User: The target is a phage protein.

Target sequence: MGVLFKKDTITIYNKYYSTKDDIDKYQRTVIKGVNWQGKKHATVSDKGLLLADSTLIFIDKLDNYISPKKFAKLSDPERPNYFTFTQGDKIVKGEVYFEITGVKPYRVADLEQNFDDVIDVKSVSIMDTHMEVEGV

Starting nanobody, numbered sequentially along the chain: EVQLVESGGGLVQAGGSLRLSCAASGFTVSGSIATWYRQAPGKEREWVAAIDPGDLLMYADSVKGRFTISRDNSKNTVYLQMNSLKPEDTAVYYCNVLKFPRTAYYDEYWGQGTQVTVSS

Backbone model:
Amino acid sequence: MGVLFKKDTITIYNKYYSTKDDIDKYQRTVIKGVNWQGKKHATVSDKGLLLADSTLIFIDKLDNYISPKKFAKLSDPERPNYFTFTQGDKIVKGEVYFEITGVKPYRVADLEQNFDDVIDVKSVSIMDTHMEVEGV
Amino acid sequence: EVQLVESGGGLVQAGGSLRLSCAASGFTVSGSIATWYRQAPGKEREWVAAIDPGDLLMYADSVKGRFTISRDNSKNTVYLQMNSLKPEDTAVYYCNVLKFPRTAYYDEYWGQGTQVTVSS
């Protein structure tokens, strides 16, 4: 049994190091049919109310998902065929076409400035029927 | 044969308007990143306006509210409408297109530049 209520779309940006170009690069993949659940909690401190968000994303197992270690070993021609979830990757809610090139106005900071629901991947859990991705 | 050709530059008085065009041949501008840059004499080239493959518009702070980037896929052309021009907008304006046959890989194309001169 797959993920229920999978009406959401996400866009994942996989960060990888290009040894050829000696620079970090990002690969963008749009994933349709997911369940995005945002969570919020508030913490009271001496400085007042603090809000923290976490997000849980439920995703069916997909043929083009591979583990972070296998993704890191892909050749440049192969890499666009796959995606992964690694700590530090970015996820945006929705189908987003923004490409990260690393120079203004195409930096990670520019992505975060232009889209409201940008999260960092914290962890992924592989279950029998699906994957669960947690981010902040 | 792949080309980007800018046009529409010229001399204009402060407060005036110009529309720059960047016509592409040999590839399509739809689904690409297009960026206008400018370079004044003795200065580094700086980005001015950009449009991403999803038609997200981005502007440098110095031109927000005065310049508008757009794309016409039927004419395979990117435009920069420049209003309320100031002498500090004087520069050679360059069109840049990044064509992504796959994410993370792109071909980069530059035009030859068009001169914009704003007199006070």
């Amino acid at each position: 049994m797959g993920v229920l209520f999978k009406k959401d779309t996400i866009t994942i940006y996989n960060k990888y190091y290009s040894t050829k170009d000696d620079i970090d690069k990002y690969q963008r993949t749009v994933i349709k049919g997911v369940n995005w659940q945002g969570k919020k909690h508030a913490t009271v401190s001496d400085k007042g109310l603090l809000l923290a968000d976490s997000t849980l994303i439920f995703i069916d197992k997909l043929d083009n998902y591979i583990s972070p270690k296998k993704f890191a070993k892909l050749s440049d021609p192969e890499r666009p065929n796959y995606f992964t979830f690694t700590q530090g990757d970015k996820i945006v809610k929705g189908e987003v076409y923004f490409e990260i090139t690393g120079v203004k106005p195409y930096r990670v900071a520019d992505l975060e400035q232009n889209f409201d629901d940008v999260i960092d991947v914290k962890s992924v859990s592989i279950m029998d029927t699906h994957m669960e991705v947690e981010g902040v | 044969e792949v080309q980007l050709v800018e046009s529409g530059g010229g001399l204009v008085q402060a407060g005036g308007s110009l529309r720059l065009s960047c016509a592409a041949s040999g590839f399509t501008v739809s689904g690409s990143i297009a960026t206008w840059y400018r370079q004044a004499p003795g200065k580094e080239r700086e980005w001015v306006a950009a449009i991403d493959p999803g038609d997200l518009l981005m502007y440098a702070d110095s031109v927000k509210g005065r310049f508008t980037i757009s794309r016409d896929n039927s004419k395979n052309t990117v435009y920069l409408q420049m209003n309320s021009l100031k002498p500090e907008d004087t520069a050679v304006y360059y069109c840049n297109v990044l064509k992504f046959p796959r994410t993370a890989y792109y071909d980069e194309y530059w035009g030859q530049g068009t001169q914009v001169t704003v007199s006070s």

Expert: Every structure and outcome here comes from comparing computer predictions, not from measurement.

User: My claim is that the Y105E candidate is a better predicted binder than the starting design. Agree or disagree?

Expert: Agree, it is predicted to bind better. Binder Tyr105, in CDR3, touches and hydrogen-bonds to target Asp76. Glutamate instead forms a salt bridge with target Lys25, which apparently outweighs the like charge of target Asp21 nearby. This candidate becomes the incumbent, the design that further substitutions build on.

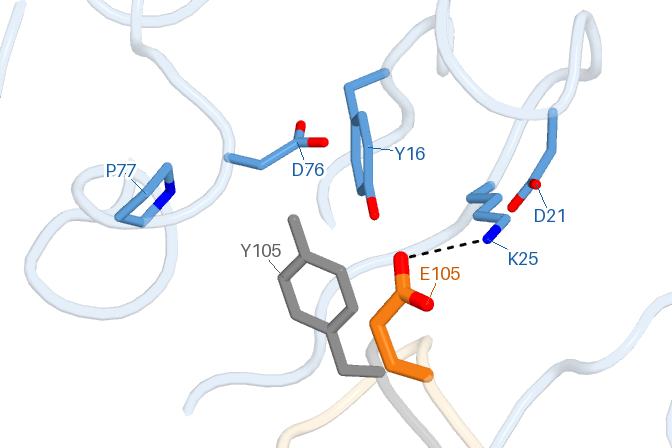
Y105E near target Asp21, Lys25 and Asp76, with the old side chain gray, the new one orange and target residues blue. Only one of the repeated predictions is pictured each time, with dashes for its possible hydrogen bonds; the text follows the consensus of the predictions, so the two can differ.

User: Say whether M58F raises predicted binding.

Expert: It doesn't; it lowers it sharply. Met58, in CDR2, rests against target Phe98, Pro105, Tyr106 and Asn114. With phenylalanine, the binder cannot be placed reliably. A flexible chain may fit among these rings where another rigid ring cannot.

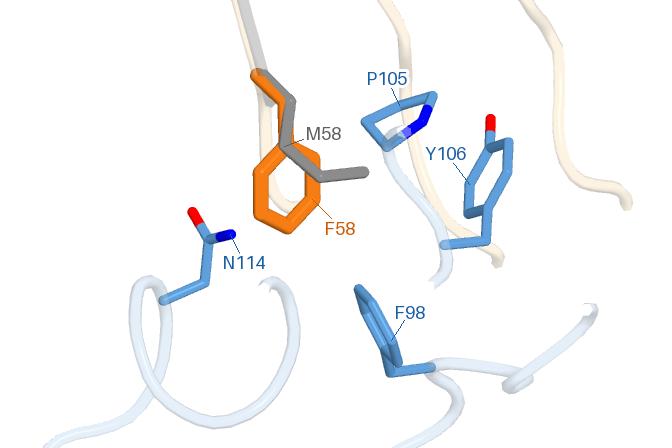
M58F overlaid on the incumbent's pose, with target Phe98, Pro105, Tyr106 and Asn114.

User: Does the G54Y candidate show enhanced predicted affinity over the incumbent?

Expert: No, greatly diminished. Gly54, in CDR2, only grazes target Tyr97, and the tyrosine candidate has no dependable binding position. The loop may need glycine's small size or backbone freedom.

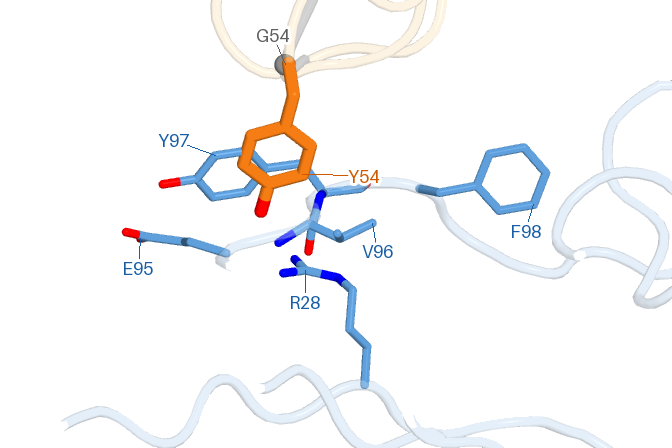
G54Y overlaid on the incumbent's pose, with target Arg28, Tyr97 and Phe98.

User: Are A104P and D107N together favourable for binding?

Expert: Yes, favourable in the prediction, and both carry forward. In CDR3, Ala104 touches only target Tyr16, whereas proline also meets Lys25, Tyr26 and Gln27, although binder Thr103 loses its contact with Gln27. Binder position 107 makes no lasting contact either way. Proline plausibly fills the surface and stiffens the loop, but neither substitution is tested alone.

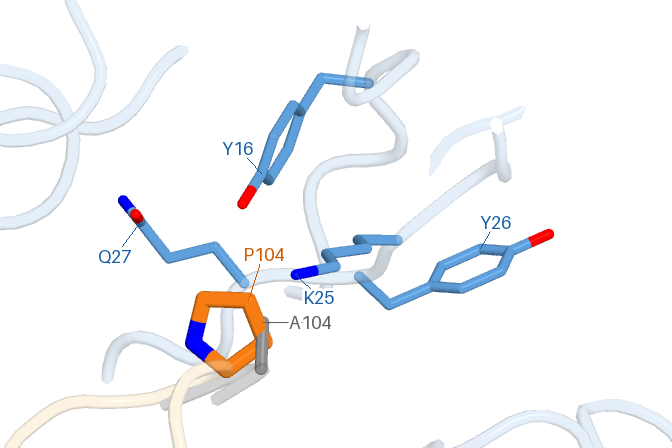
A104P with target Tyr16, Lys25, Tyr26 and Gln27.

User: I claim that L98I with F100A beats the incumbent. Agree or disagree?

Expert: Disagree; it is predicted to bind worse. In CDR3, position 98 loses a faint touch on target Thr101, while Ala100 still meets target Glu99 as phenylalanine does. Binder Thr35 gains a hydrogen bond to target Tyr106, but binder Thr103 loses its bonds to target Arg28 and Glu99. The original pair may help hold CDR3 in shape.

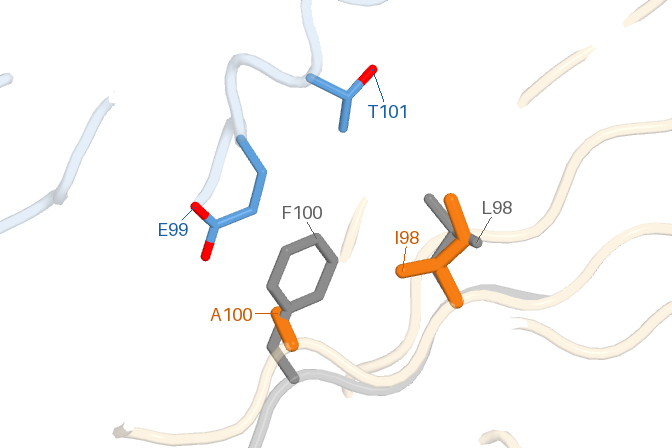
L98I and F100A with target Glu99 and Thr101.

User: Say whether I51T with E105N raises binding.

Expert: It doesn't; modelled binding falls. Neutral Asn105 gives up the salt bridge to target Lys25, and binder Pro104 slips off target Lys25 and Tyr26. In CDR2, position 51 loses its light touch on target Tyr106, and Ala50 also leaves that ring, though binder Thr35 gains a bond to it. The missing charge is a plausible cause, but I51T may contribute.

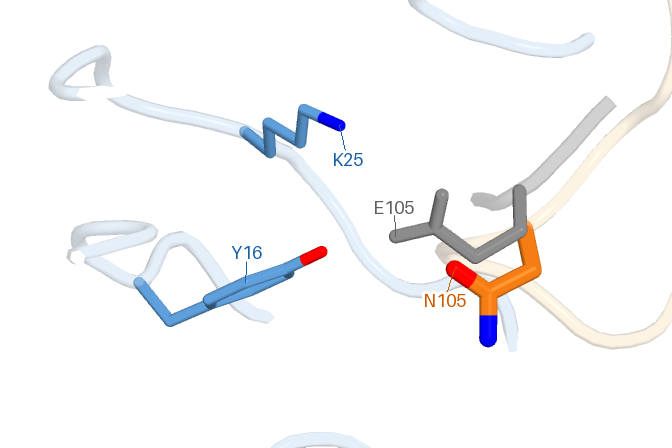
E105N with target Tyr16 and Lys25.

User: Does L56R enhance affinity over the incumbent?

Expert: No, predicted affinity is much diminished. Leu56, in CDR2, lies against target Phe98, Asn114 and Phe115. Arginine keeps the latter two and hydrogen-bonds to the Asn114 backbone, but leaves Phe98. The binder shifts, gaining contacts through its Ile33 and Thr35 while losing some through Ala50 and Met58. This largely aromatic patch seems to prefer a compact hydrophobic side chain.

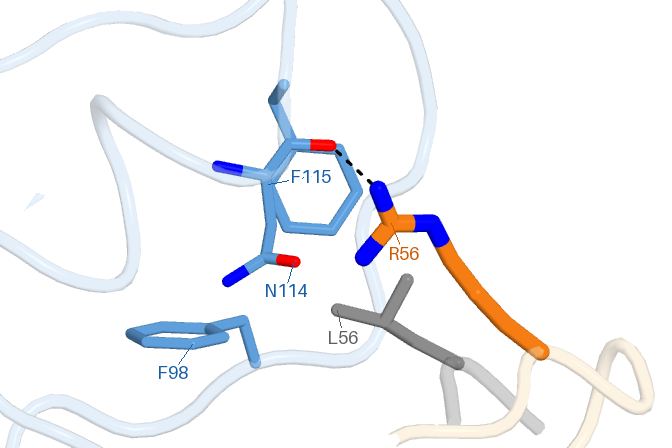
L56R with target Phe98, Asn114 and Phe115.

User: Is I33Q a favourable substitution?

Expert: Yes, it is predicted to be favourable, and it joins the incumbent. Like isoleucine, Gln33 in CDR1 sits against target Glu99 and Tyr106, and its amide adds a hydrogen bond to the Glu99 backbone. Binder Thr35 and the backbone of binder Ala34 gain bonds to target Tyr106, while binder Met58 leaves target Pro105. The benefit may lie in how CDR1 settles as a whole, more than in any single bond.

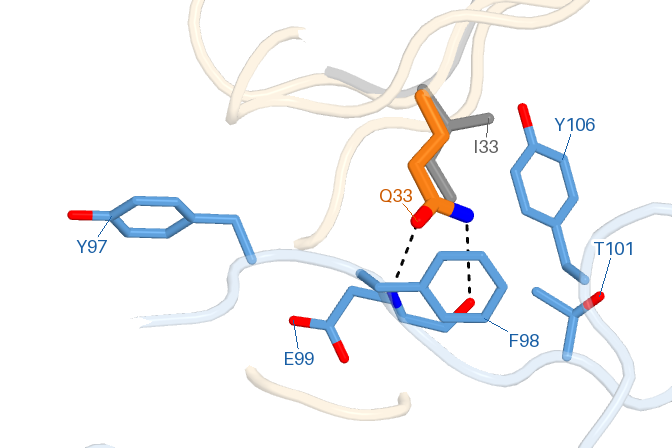
I33Q with target Phe98, Glu99 and Tyr106.

User: The L56W candidate binds better than the incumbent. Agree or disagree?

Expert: Disagree; it is expected to bind far worse. Leucine fits against target Phe98, Asn114 and Phe115, whereas tryptophan yields no trustworthy arrangement of the complex. Being hydrophobic appears insufficient here, and the double ring is probably too large.

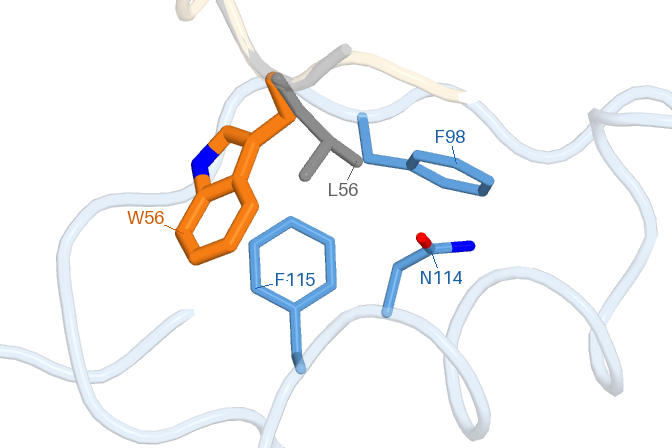
L56W overlaid on the incumbent's pose, with target Phe98, Asn114 and Phe115.

User: Say whether A34V with A50Y raises computed binding.

Expert: It doesn't; it lowers it. In CDR2, Tyr50 reaches target Phe98 and Pro105 as well as alanine's partner, Tyr106. However, binder position 34 loses its backbone bond to that tyrosine, binder Met58 loses contact with it, and binder Asp52 loses its bond to the target Phe98 backbone. The added bulk seems to create contacts at the expense of better ones, though either substitution could be responsible.

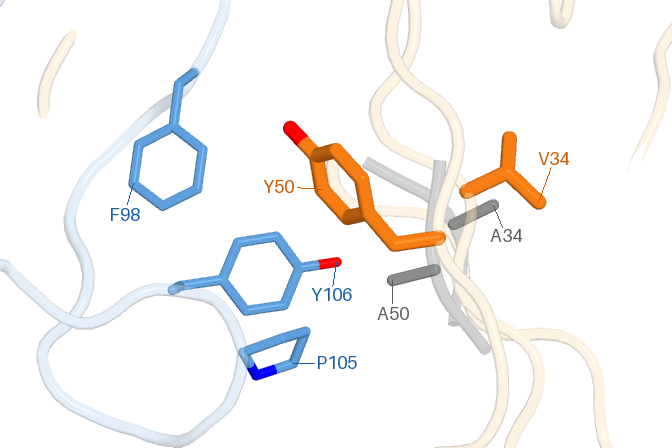
A34V and A50Y with target Phe98, Pro105 and Tyr106.

User: Does the candidate with S30R and T103S show enhanced affinity?

Expert: No, predicted affinity is comparable, so the incumbent stays. Position 30, in CDR1, has no stable target partner with either residue. In CDR3, Ser103 keeps threonine's hydrogen bonds to target Glu99 and the Arg28 backbone, dropping only the contact with Gln27. This suggests that the hydroxyl matters more than the methyl group.

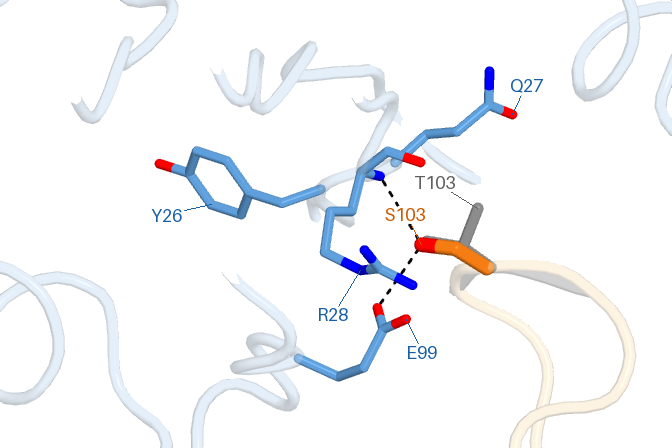
T103S with target Gln27, Arg28 and Glu99.

User: Is Q33P with T103S a favourable change?

Expert: It is neutral in the prediction, and neither is kept. Binder Ser103 again preserves both hydrogen bonds. Binder Pro33 touches target Tyr106 but leaves Glu99, and the backbone bond from binder Ala34 disappears. New contacts, from binder Met58 to target Pro105 and binder Leu98 to target Tyr106, may compensate. Glutamine's hydrogen bond therefore looks replaceable.

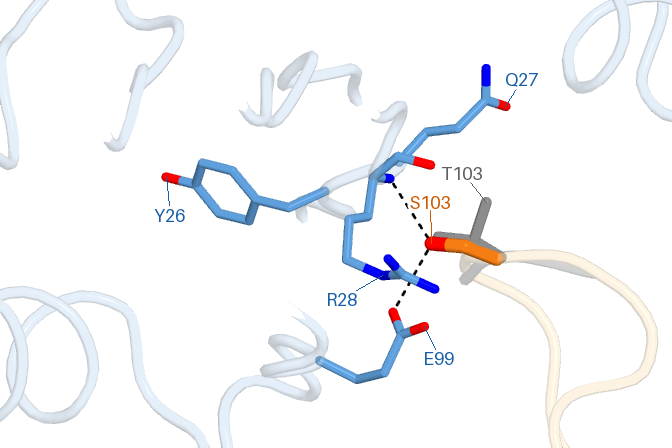
T103S with target Tyr26, Gln27, Arg28 and Glu99.

User: I claim that L98V improves on the incumbent. Agree or disagree?

Expert: Disagree; modelled binding is far worse. Binder Leu98 merely brushes target Thr101, so losing that touch hardly explains the drop. Elsewhere, binder Gln33 stops resting on target Glu99, and binder Pro104 leaves target Lys25 and Tyr26. Leucine may support the loops in a way that beta-branched valine and isoleucine cannot.

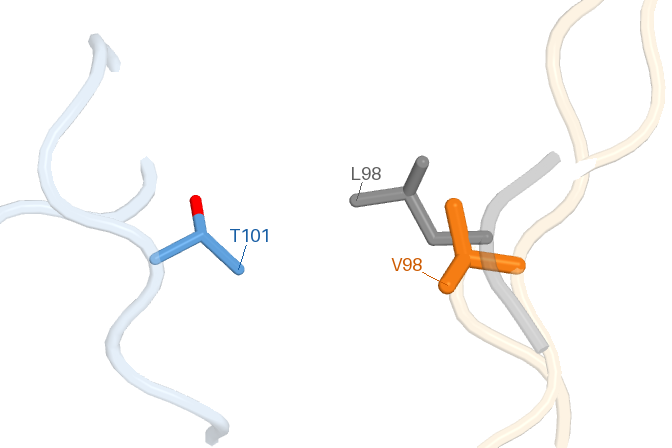
L98V with target Thr101.

User: Say whether P104W with E105D raises binding.

Expert: It doesn't; predicted binding drops. Tryptophan only skims target Tyr16 and Lys25, where proline sits snugly, and the shorter Asp105 misses the salt bridge to Lys25. Binder Arg102 and Thr103 also let go of target Pro80 and Arg28, respectively. Together, the substitutions appear to unseat this stretch of CDR3.

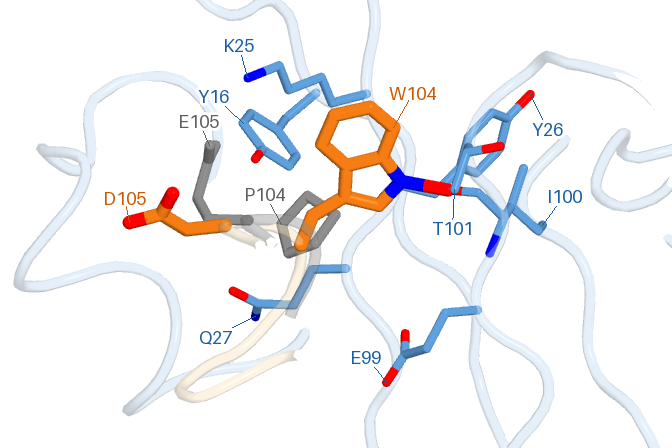
P104W and E105D with target Tyr16, Lys25, Tyr26 and Gln27.

User: Does P53W with E105D enhance expected affinity?

Expert: No, it diminishes it. Pro53, in CDR2, touches target Tyr97; tryptophan adds a bond to that residue's backbone and reaches target Arg28 and Glu99. Meanwhile, binder Thr103 loses Arg28 and binder Pro104 loses target Tyr26. Binder Asp105 keeps the salt bridge here, but lies near target Asp76 as well as Asp21. Crowding, charge repulsion or both could be the cause.

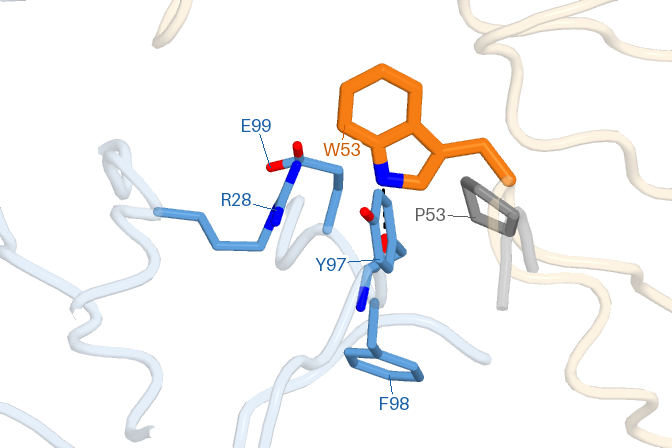
P53W with target Arg28, Tyr97, Phe98 and Glu99.

User: Is P104R favourable for binding?

Expert: No, it is predicted to be strongly unfavourable. Proline's close fit gives way to glancing contacts with target Tyr16, Tyr26, Gln27 and Glu99, and binder Thr103 loses both hydrogen bonds. As in the tryptophan candidate, a large residue here seems to dislodge its neighbour.

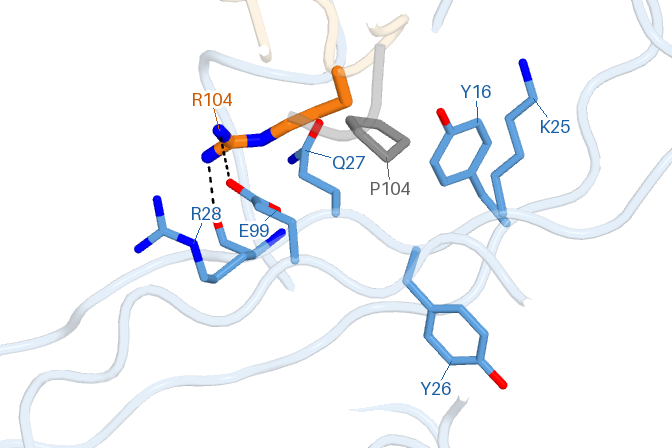
P104R with target Tyr16, Tyr26, Gln27, Arg28 and Glu99.

User: The Q33Y candidate is a better binder than the incumbent. Agree or disagree?

Expert: Disagree; computed binding is worse. Tyrosine adds contacts with target Tyr97 and Phe98, bonding to the backbone of Tyr97 instead of Glu99. Yet binder Ala34 and Asp52 lose their bonds to target Tyr106 and Phe98, respectively. The large ring may disturb the fit of the surrounding loops.

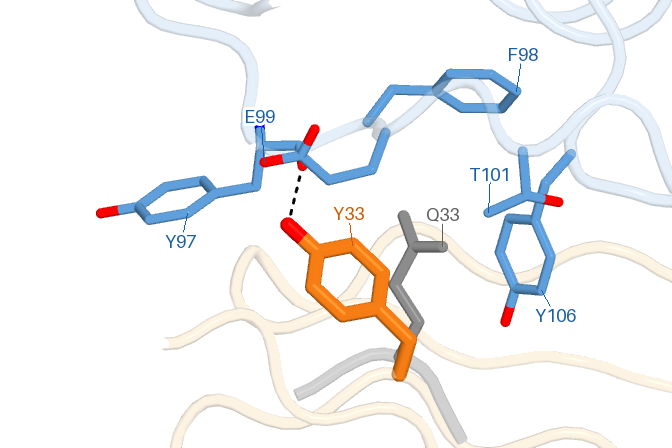
Q33Y with target Tyr97, Phe98, Glu99 and Tyr106.

User: Which design is best overall?

Expert: The incumbent carrying I33Q, A104P, Y105E and D107N. It is predicted to bind far better than the starting design, with a confidently modelled interface.

Its sequence: EVQLVESGGGLVQAGGSLRLSCAASGFTVSGSQATWYRQAPGKEREWVAAIDPGDLLMYADSVKGRFTISRDNSKNTVYLQMNSLKPEDTAVYYCNVLKFPRTPEYNEYWGQGTQVTVSS

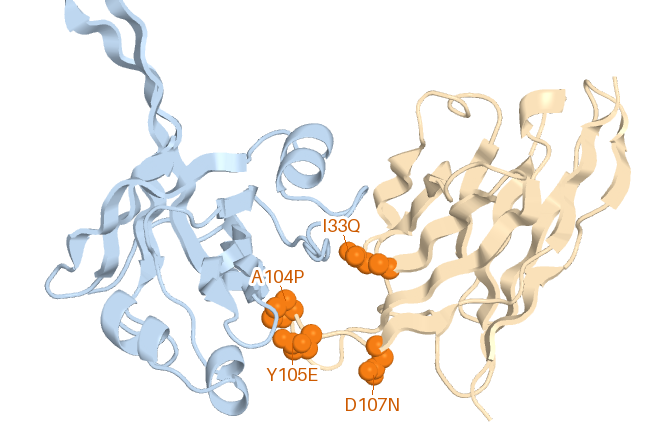
The final complex, with the target pale blue, the binder pale orange and side chains that differ from the start as orange spheres.

User: What does this target want from a binder?

Expert: In CDR3, the predictions favour a small hydroxyl side chain at 103 for target Arg28 and Glu99, proline at 104 against target Tyr16 and Lys25 through Gln27, and glutamate at 105 to pair with Lys25. They also favour keeping binder Leu98 and Gly54, although both hardly meet the target.

Around target Phe98, Tyr106 and Phe115, they favour medium-sized hydrophobic residues, binder Leu56 and Met58, beside hydrogen bonds from binder Ala34, Thr35 and Asp52. Glutamine suits binder position 33, with proline comparable when paired with T103S.

They disfavour aromatic bulk at binder positions 33, 54, 56 and 58, arginine at 56 or 104, and valine at 98. Candidates that gain contacts through a larger side chain while breaking neighbouring hydrogen bonds are repeatedly predicted to bind worse.